Reading a Nanobody Interface on the Veg Protein

A histidine near the end of a helix gives this site its most distinctive side chain: an aromatic ring that is also polar and can carry a positive charge. The helix belongs to Veg, a protein from Eubacteriales, and the binder set against it is a nanobody. Structures and outcomes alike are computed, not measured: each change in binding is a structure prediction model's own judgement of that mutant's interface.

Target sequence: MIGQNGLASIKANIENHVGEKVTLKSNGGRKKIVVNNGVIEKTYPSIFVVRLDSDTQRTVTYSYSDVLTKSVQIVFGA

Starting nanobody sequence: DVQLQESGGGLVQAGGSLRLSCAASGSISSMTAVGWWRQAPGKEREFVARIVNGRPAKLADSVKGRFTISIDSAENTLALQMNRLKPEDTAVYYCFAARGTTYWGQGTQVTVSS

Predicted starting complex, target first:
Amino acid sequence: MIGQNGLASIKANIENHVGEKVTLKSNGGRKKIVVNNGVIEKTYPSIFVVRLDSDTQRTVTYSYSDVLTKSVQIVFGA
Amino acid sequence: DVQLQESGGGLVQAGGSLRLSCAASGSISSMTAVGWWRQAPGKEREFVARIVNGRPAKLADSVKGRFTISIDSAENTLALQMNRLKPEDTAVYYCFAARGTTYWGQGTQVTVSS
């Protein structure tokens, strides 16, 4: 069906949720877990941009490949 | 869960038209986004068109001016009108609907002969 390209599927899901709230959990390395809450604002070929709920002047950039490898975990509609 | 089923695909000559339809088991109007992606043989899935609630429809540059996306709220269906079709439009077309999760249809084959 649709799920034969994991990266393309990740990209499709994220692009389909532009404007939606998300929670992103990432391993910051060395025992550090970073959790960001925000809205998917914009997408580019390899990355997407989340505008933070905690500070709407700030954005954080994530790569689709990091979601694929589960270095970044994403929950939509949080 | 939302079940989606595409119809309207087929074989058409270049320059022709097709209208795809996507029936949904849940309310399309309750979704944050609805739209179409396509996948040609041996290629990655490609965005075609989407309606995001409260915003004008977005279409891929490769189909602007030729394709139109619309919702029929009374019939609870999503449509893709495809005009001036080209062989490079040949693909399986997938309907999607998203709200927290993305739901996909099974796909409908569109084949454009030269």

Residues are counted sequentially along each chain, so the nanobody numbers do not follow an antibody scheme. The histidine is the target's H17. Before it on the helix come A12, N13, E15 and N16; after it the chain turns through V18 and G19 to E20, on a strand. M1 and I2 at one end of the target, and V75 and F76 near the other, complete the site.

In the starting model, the binder's W37 packs against A12 and E15 and hydrogen-bonds to N16. In CDR3, F96 lies against N16, A98 against H17, and T102 hydrogen-bonds to N13. Framework residues R45, Y94 and W104 cover the target's first residues, with W104 also reaching A12. This design is the first incumbent. Each mutant below is compared with the incumbent of its moment, and replaces it only if predicted binding is stronger.

1. The first edit is R55P, in CDR2. The binder's R55 makes only slight contact with the target's V18 and G19. Predicted binding is weaker, and the incumbent stays. The model does not place the mutant confidently, so no new contacts can be read. Proline removes a long, positively charged side chain and stiffens the backbone; either change may disturb the loop.

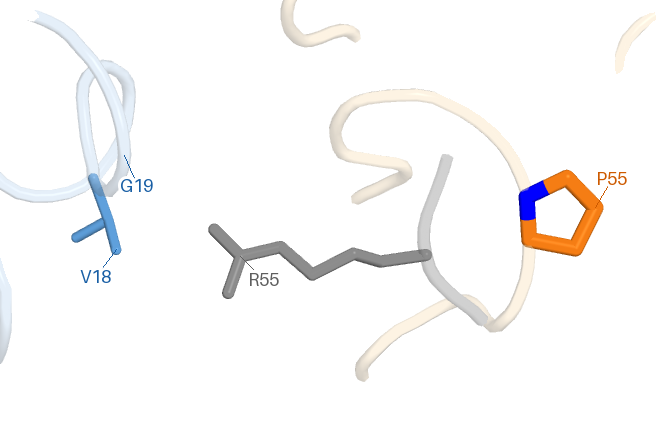
Close-up of R55P laid onto the earlier design's pose, with the old side chain gray, the new one orange, and the target's V18 and G19 blue. These views use one predicted model apiece and draw its polar contacts as dashes; the description keeps to bonds found in a majority of the models.

2. This mutant combines T32D in CDR1 with A98S and R99N in CDR3. T32 lightly touches the target's E20, A98 packs against H17, and R99 only grazes H17. Together the edits are expected to hurt, and none is kept. The new pose is too uncertain to show what replaces the old contacts. D32 would bring a negative charge towards the acidic E20, a plausible handicap, but the three effects cannot be separated.

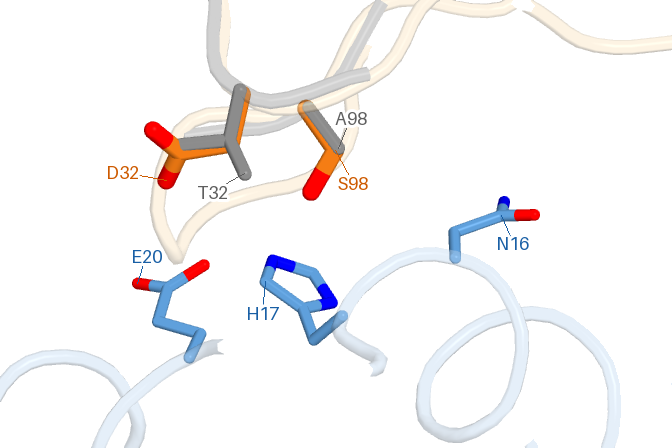
Close-up of A98S and T32D laid onto the earlier design's pose, with the target's N16, H17 and E20.

3. Here the edit is F96Q, in CDR3, where the phenylalanine rests against the target's N16. The mutant is predicted to bind less well than the incumbent, which remains. No reliable placement emerges for Q96. The likely cost is the aromatic ring: glutamine is polar and flexible, and offers no comparable flat surface to lay against N16.

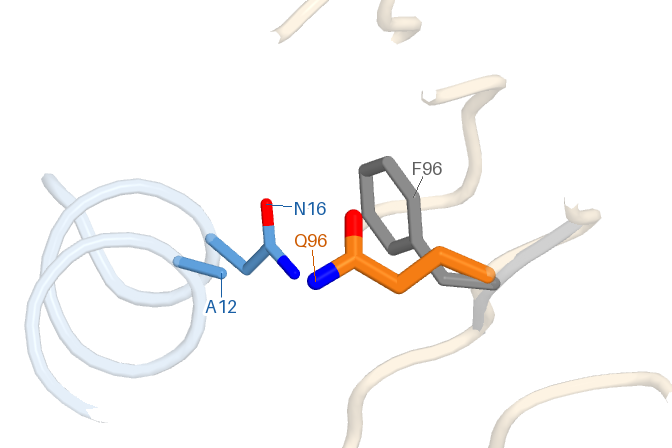
Close-up of F96Q laid onto the earlier design's pose, with the target's A12 and N16.

4. The edit A33P falls in CDR1, where the small alanine comes just within reach of the target's N16. Predicted binding drops, and A33 is retained. The model leaves the mutant's pose unsettled. So slight a contact does not explain the loss; proline restricts the backbone, which may not suit the loop in this particular design.

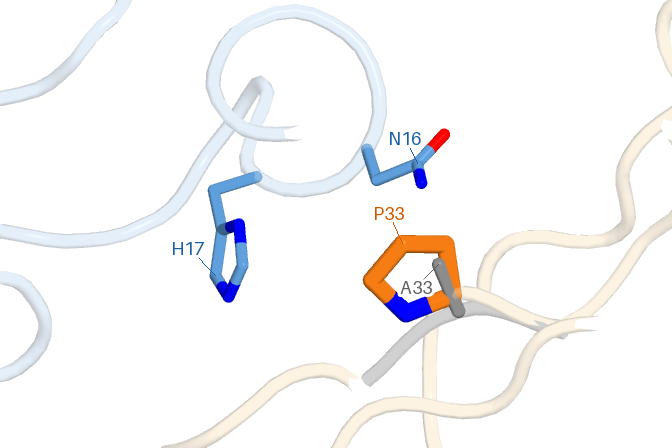
Close-up of A33P laid onto the earlier design's pose, with the target's N16 and H17.

5. F96W returns to the CDR3 phenylalanine that packs on the target's N16, this time exchanging one aromatic for another. The edit is expected to hurt, so F96 stays. Again there is no dependable pose from which to read contacts. Since tryptophan keeps the aromatic character, its greater size is the likelier problem.

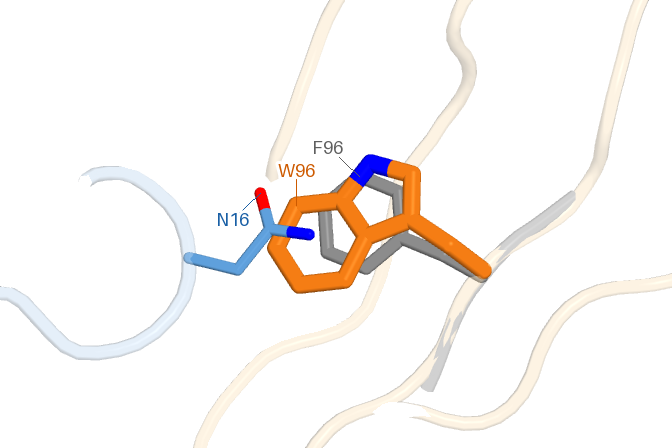
Close-up of F96W laid onto the earlier design's pose, with the target's N16.

6. T101G trims a CDR3 threonine that makes marginal contact with the target's H17. Weaker binding is predicted, and the incumbent is unchanged. The mutant's interface cannot be read with confidence. Glycine has no side chain and gives the backbone more freedom, so the loop may hold its shape less well.

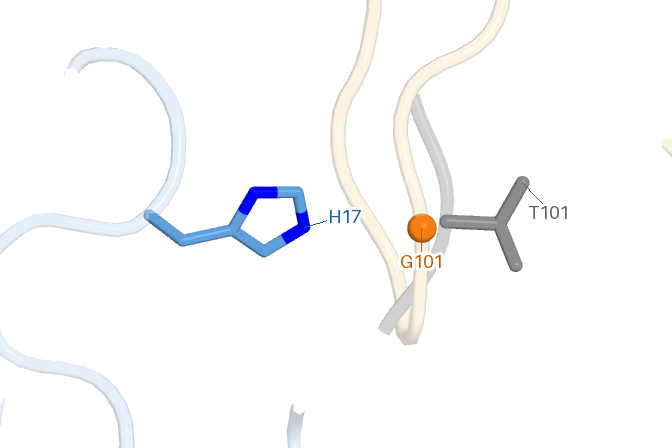
Close-up of T101G laid onto the earlier design's pose, with the target's H17.

7. Three edits come together: V52T and P56T in CDR2, and G100Q in CDR3. Neither V52 nor P56 has a steady target contact, while G100 lightly touches H17, E20 and F76. Predicted binding is stronger, and all three edits carry forward in a new incumbent. The binder shifts on the target. T52 now packs on E20, and Q100 packs on F76, with its side chain hydrogen-bonding to F76's backbone and its own backbone to N13. T56 still has no steady contact. Elsewhere T32 gains packing on H17 while A98 loses it. Q100's polar reach may well contribute, but this mutant alone cannot divide the credit.

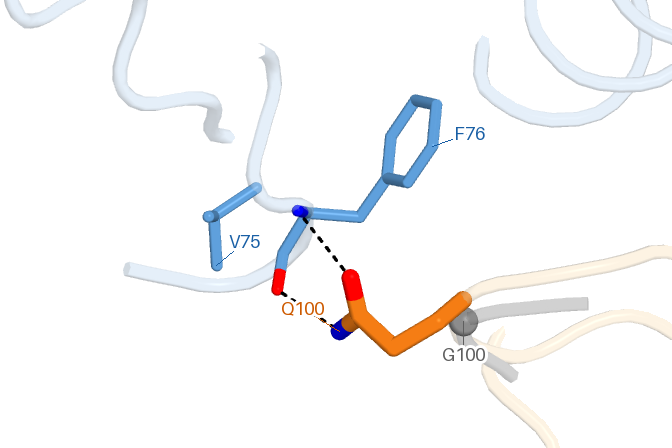
Close-up of G100Q, with the old binder laid onto the new pose and the target's V75 and F76.

8. T52L and Q100E are tried as a pair. In the incumbent, T52 packs on the target's E20, and Q100 holds F76 through packing and a side-chain hydrogen bond to its backbone. The pair is predicted to bind far more weakly, and neither edit is kept. The model offers no trustworthy arrangement for L52 or E100. One exchange swaps a polar group for a greasy one beside an acid, and the other swaps a neutral amide for a negative charge; either or both could be at fault.

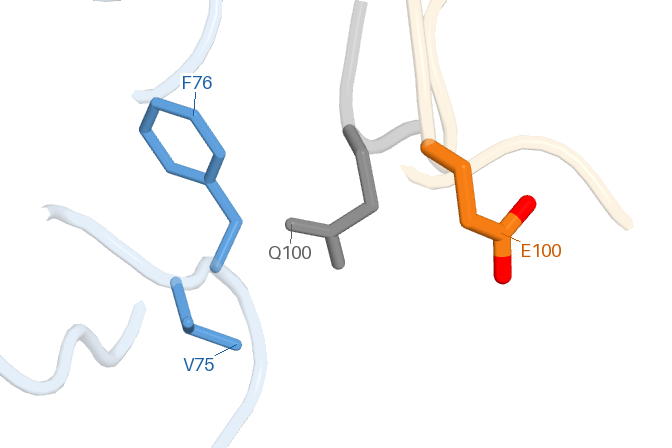
Close-up of Q100E laid onto the earlier design's pose, with the target's V75 and F76.

9. F96T replaces the CDR3 ring that lies on the target's N16 with a small, polar side chain. Predicted binding is weaker than the incumbent's, and F96 remains in place. No clear pose is available for T96. Threonine is probably too small to cover N16 as the phenylalanine does.

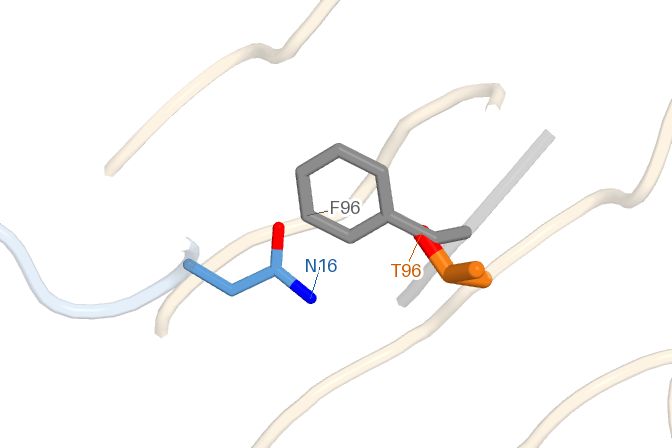
Close-up of F96T, with the target's N16.

10. A98L enlarges a CDR3 alanine that, since the binder shifted, makes only light contact with the target's N13, N16 and H17. The edit is expected to hurt badly, and the incumbent stands. The mutant's placement is not confident. With three target side chains so near, the larger leucine probably lacks room.

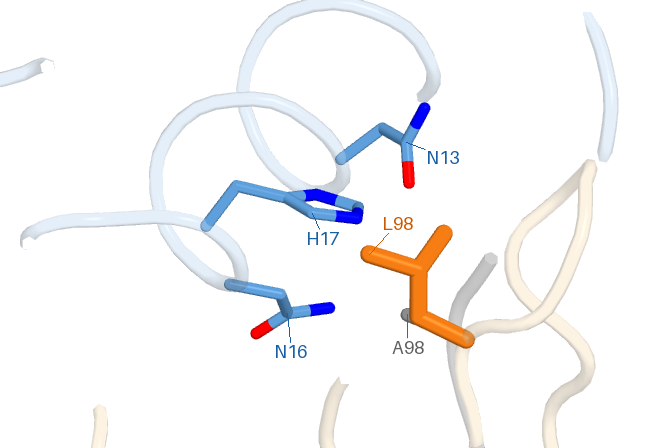
Close-up of A98L laid onto the earlier design's pose, with the target's N13, N16 and H17.

11. T52V tests position 52 alone, restoring the starting valine where the incumbent's threonine packs on the target's E20. Predicted binding is weaker, so T52 is kept. V52 still packs on E20, and T102 adds packing on N13, but Q100 loses its packing on F76. The two side chains are similar in size, so threonine's polarity beside the charged E20 is the likely advantage. The result also suggests that V52T contributed to the gain made with P56T and G100Q.

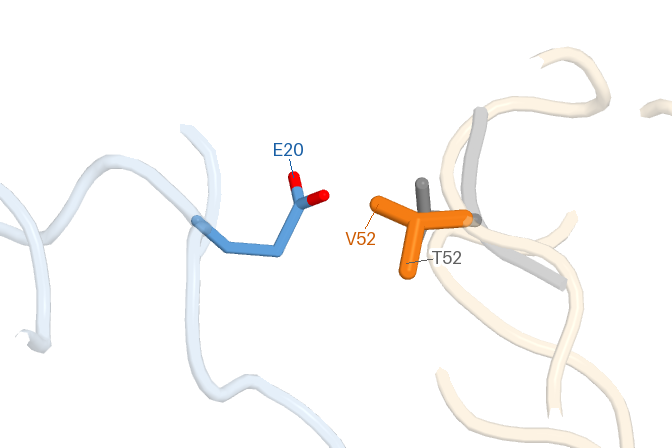
Close-up of T52V, with the target's E20.

12. This mutant joins T52F in CDR2 to F96I and T101S in CDR3. T52 packs on the target's E20, F96 on N16, and T101 sits at the margin of N13. The combination is predicted to be far weaker, and the incumbent keeps all three original residues. No firm contacts can be assigned to the replacements. F52 puts a bulky, nonpolar ring near an acid, while I96 gives up a ring; the result does not say which edit costs most.

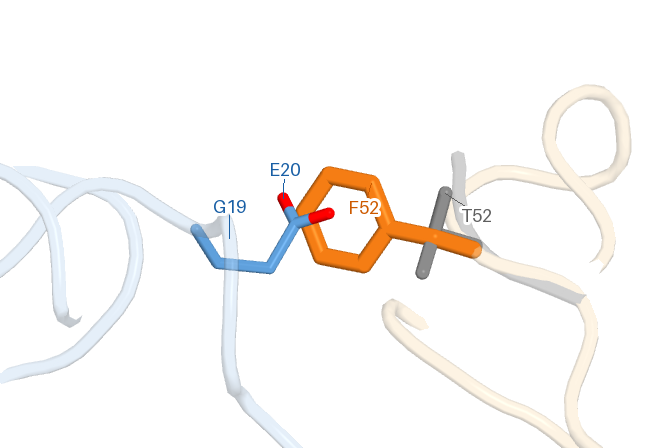
Close-up of T52F laid onto the earlier design's pose, with the target's G19 and E20.

13. T102G removes a CDR3 side chain that hydrogen-bonds to the target's N13 and N16; the backbone of T102 also bonds to N13. Weaker binding is the prediction, and T102 stays. The model cannot settle the mutant's pose. Glycine could still offer a backbone bond but has no side chain to serve the two asparagines, which probably accounts for some of the loss.

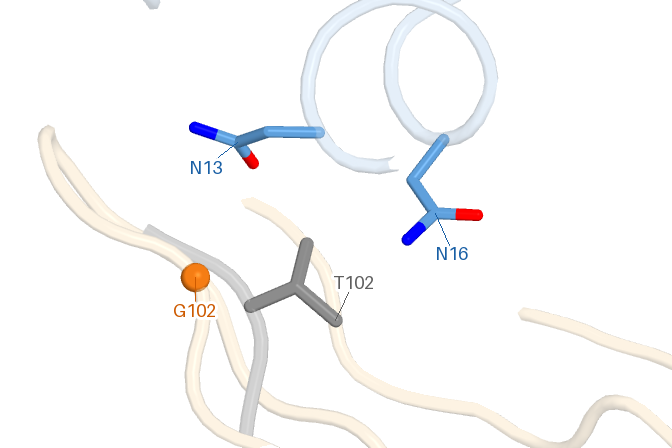
Close-up of T102G, with the target's N13 and N16.

14. T32I in CDR1 is combined with R99K and T102Y in CDR3. T32 packs on the target's H17 and E20, the backbone of R99 hydrogen-bonds to H17, and T102 bonds to N13 and N16. Predicted binding falls a long way, and none of the edits is adopted. The new arrangement remains unresolved. Isoleucine loses polarity beside H17 and E20, and tyrosine is much larger than threonine; the mutant cannot show how the damage is shared.

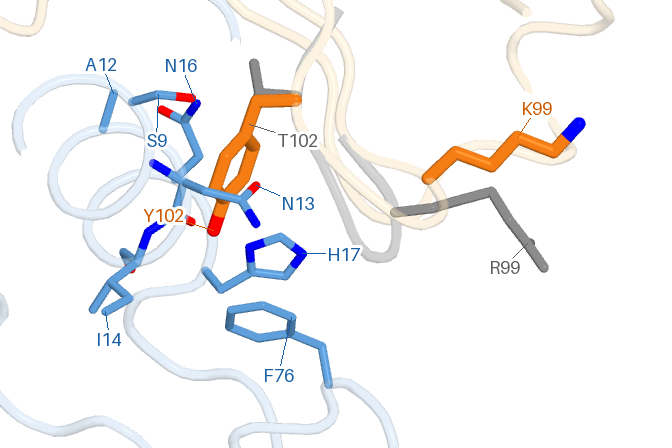
Close-up of T102Y and R99K laid onto the earlier design's pose, with the target's S9, A12, N13, I14, N16, H17 and F76.

15. A33D places an acid at the CDR1 position where alanine lightly touches the target's N16. A large loss of predicted binding follows, and A33 is retained. No confident contacts are available for D33. The new negative charge lies in a region that includes the target's acidic E20, so repulsion is a reasonable explanation.

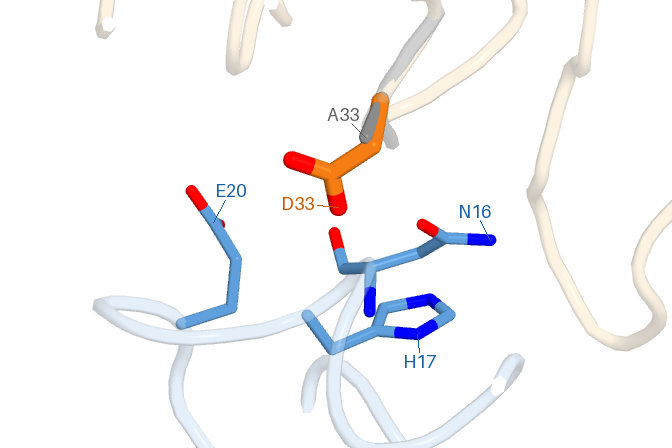
Close-up of A33D laid onto the earlier design's pose, with the target's N16, H17 and E20.

16. Q100M changes the CDR3 glutamine that packs on the target's F76 and bonds to its backbone through the side chain. The Q100 backbone also bonds to N13. The edit is expected to hurt, and the incumbent holds. The mutant has no well-defined pose. Methionine is similar in length but lacks the polar amide, so losing the side-chain hydrogen bond is the likely cost.

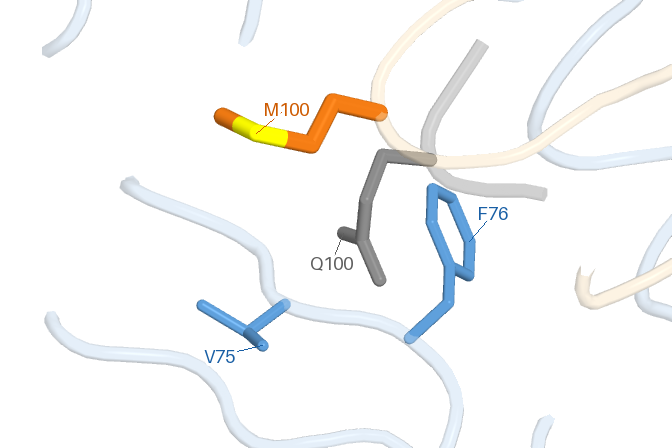
Close-up of Q100M, with the target's V75 and F76.

17. R50K exchanges one basic CDR2 side chain for another. The incumbent's R50 hydrogen-bonds through its side chain to the backbone of the target's V18. Predicted binding is stronger, and K50 joins the incumbent. Its side chain now bonds to the backbone of both N16 and V18. The charge is unchanged, so the gain may come from lysine's slimmer end group fitting this stretch of backbone better.

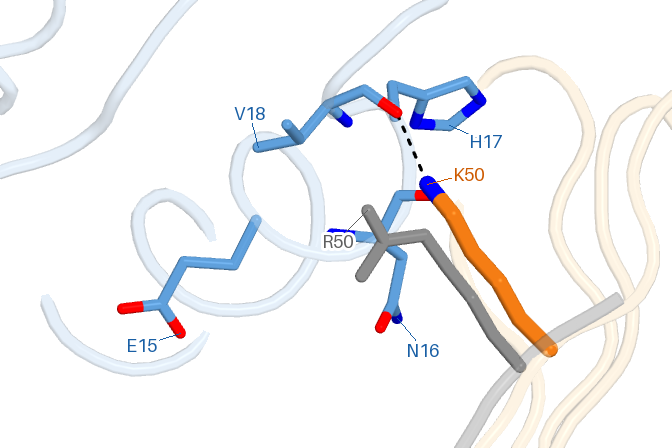
Close-up of R50K, with the target's E15, N16, H17 and V18.

18. F96M puts a flexible, nonpolar side chain where the CDR3 phenylalanine packs on the target's N16. The mutant is predicted to bind more weakly, and F96 stays. M96 still packs on N16, W37 gains packing on A12 and N16, and K50 adds a bond to the backbone of E15. These contacts do not explain the loss. What methionine lacks is the rigid aromatic ring, which may matter more than the added contacts.

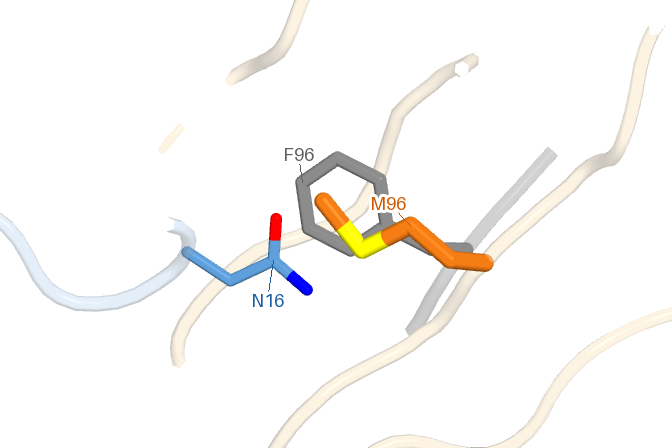
Close-up of F96M, with the target's N16.

19. A33P in CDR1 is paired with N53R in CDR2. A33 lightly touches the target's N16, while N53 hydrogen-bonds to E20. Predicted binding is far stronger, and both edits are carried forward. P33 packs on H17 and E20, the backbone of R53 bonds to E20, and the backbone of A98 bonds to H17; T52 loses its packing and hydrogen bond with E20. A positive charge near E20 should be favorable, although the model shows only a backbone bond there. A33P alone weakened the starting design, but that background differed, so the credit belongs to the pair.

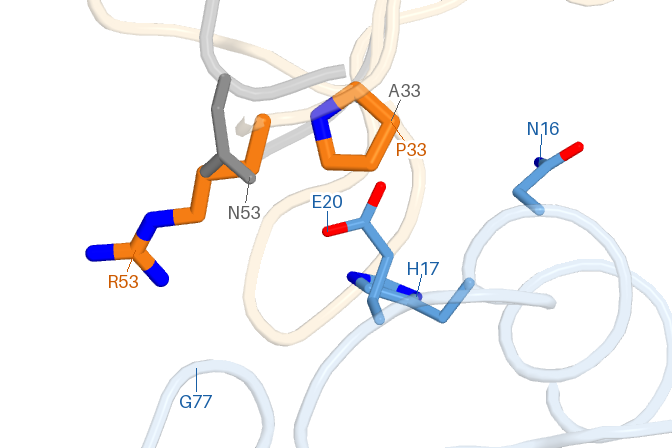
Close-up of A33P and N53R, with the target's N16, H17, E20 and G77.

This last mutant is the best design overall, and its predicted binding is far stronger than the starting nanobody's. It carries A33P, R50K, V52T, N53R, P56T and G100Q.

Best nanobody sequence: DVQLQESGGGLVQAGGSLRLSCAASGSISSMTPVGWWRQAPGKEREFVAKITRGRTAKLADSVKGRFTISIDSAENTLALQMNRLKPEDTAVYYCFAARQTTYWGQGTQVTVSS

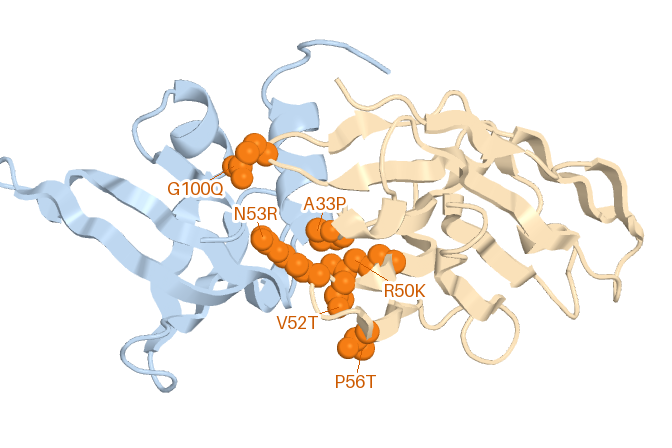
The whole final complex, with the target pale blue, the binder pale orange, and the side chains that differ from the start shown as orange spheres.

What this target wants, as far as the predictions can say, begins with N16. They favor phenylalanine at binder position 96: glutamine, threonine, methionine and the larger tryptophan each weaken the design when tried alone. W37 also serves this region, packing on E15 and bonding to N16, while W104 packs on M1. Neither tryptophan was varied, so keeping them is prudent rather than proven.

Around N13 and F76, the predictions favor a neutral, polar side chain at position 100. Glutamine reaches the backbone of F76; methionine is weaker, and glutamate appears only in a much weaker pair. Threonine at 102 serves N13 and N16 better than glycine does. Near H17, position 98 should stay small, since leucine is strongly unfavorable, and threonine at 101 is preferred to glycine.

On the V18 to E20 side, lysine at 50 is favored over arginine for reaching the target's backbone, and R55 over proline. Threonine at 52 beats valine in the one direct comparison, although its contact with E20 is gone from the best model. Proline at 33 and arginine at 53 are favored as a pair; their separate shares are unknown, as is any benefit from T56.

The clearest thing to avoid is an added acid near E20. Aspartate at 33 is strongly unfavorable by itself, and aspartate at 32 fits the same pattern, though only within a combination. Bulk at 98 and the loss of the ring at 96 come next. Whether the best design really binds remains unknown.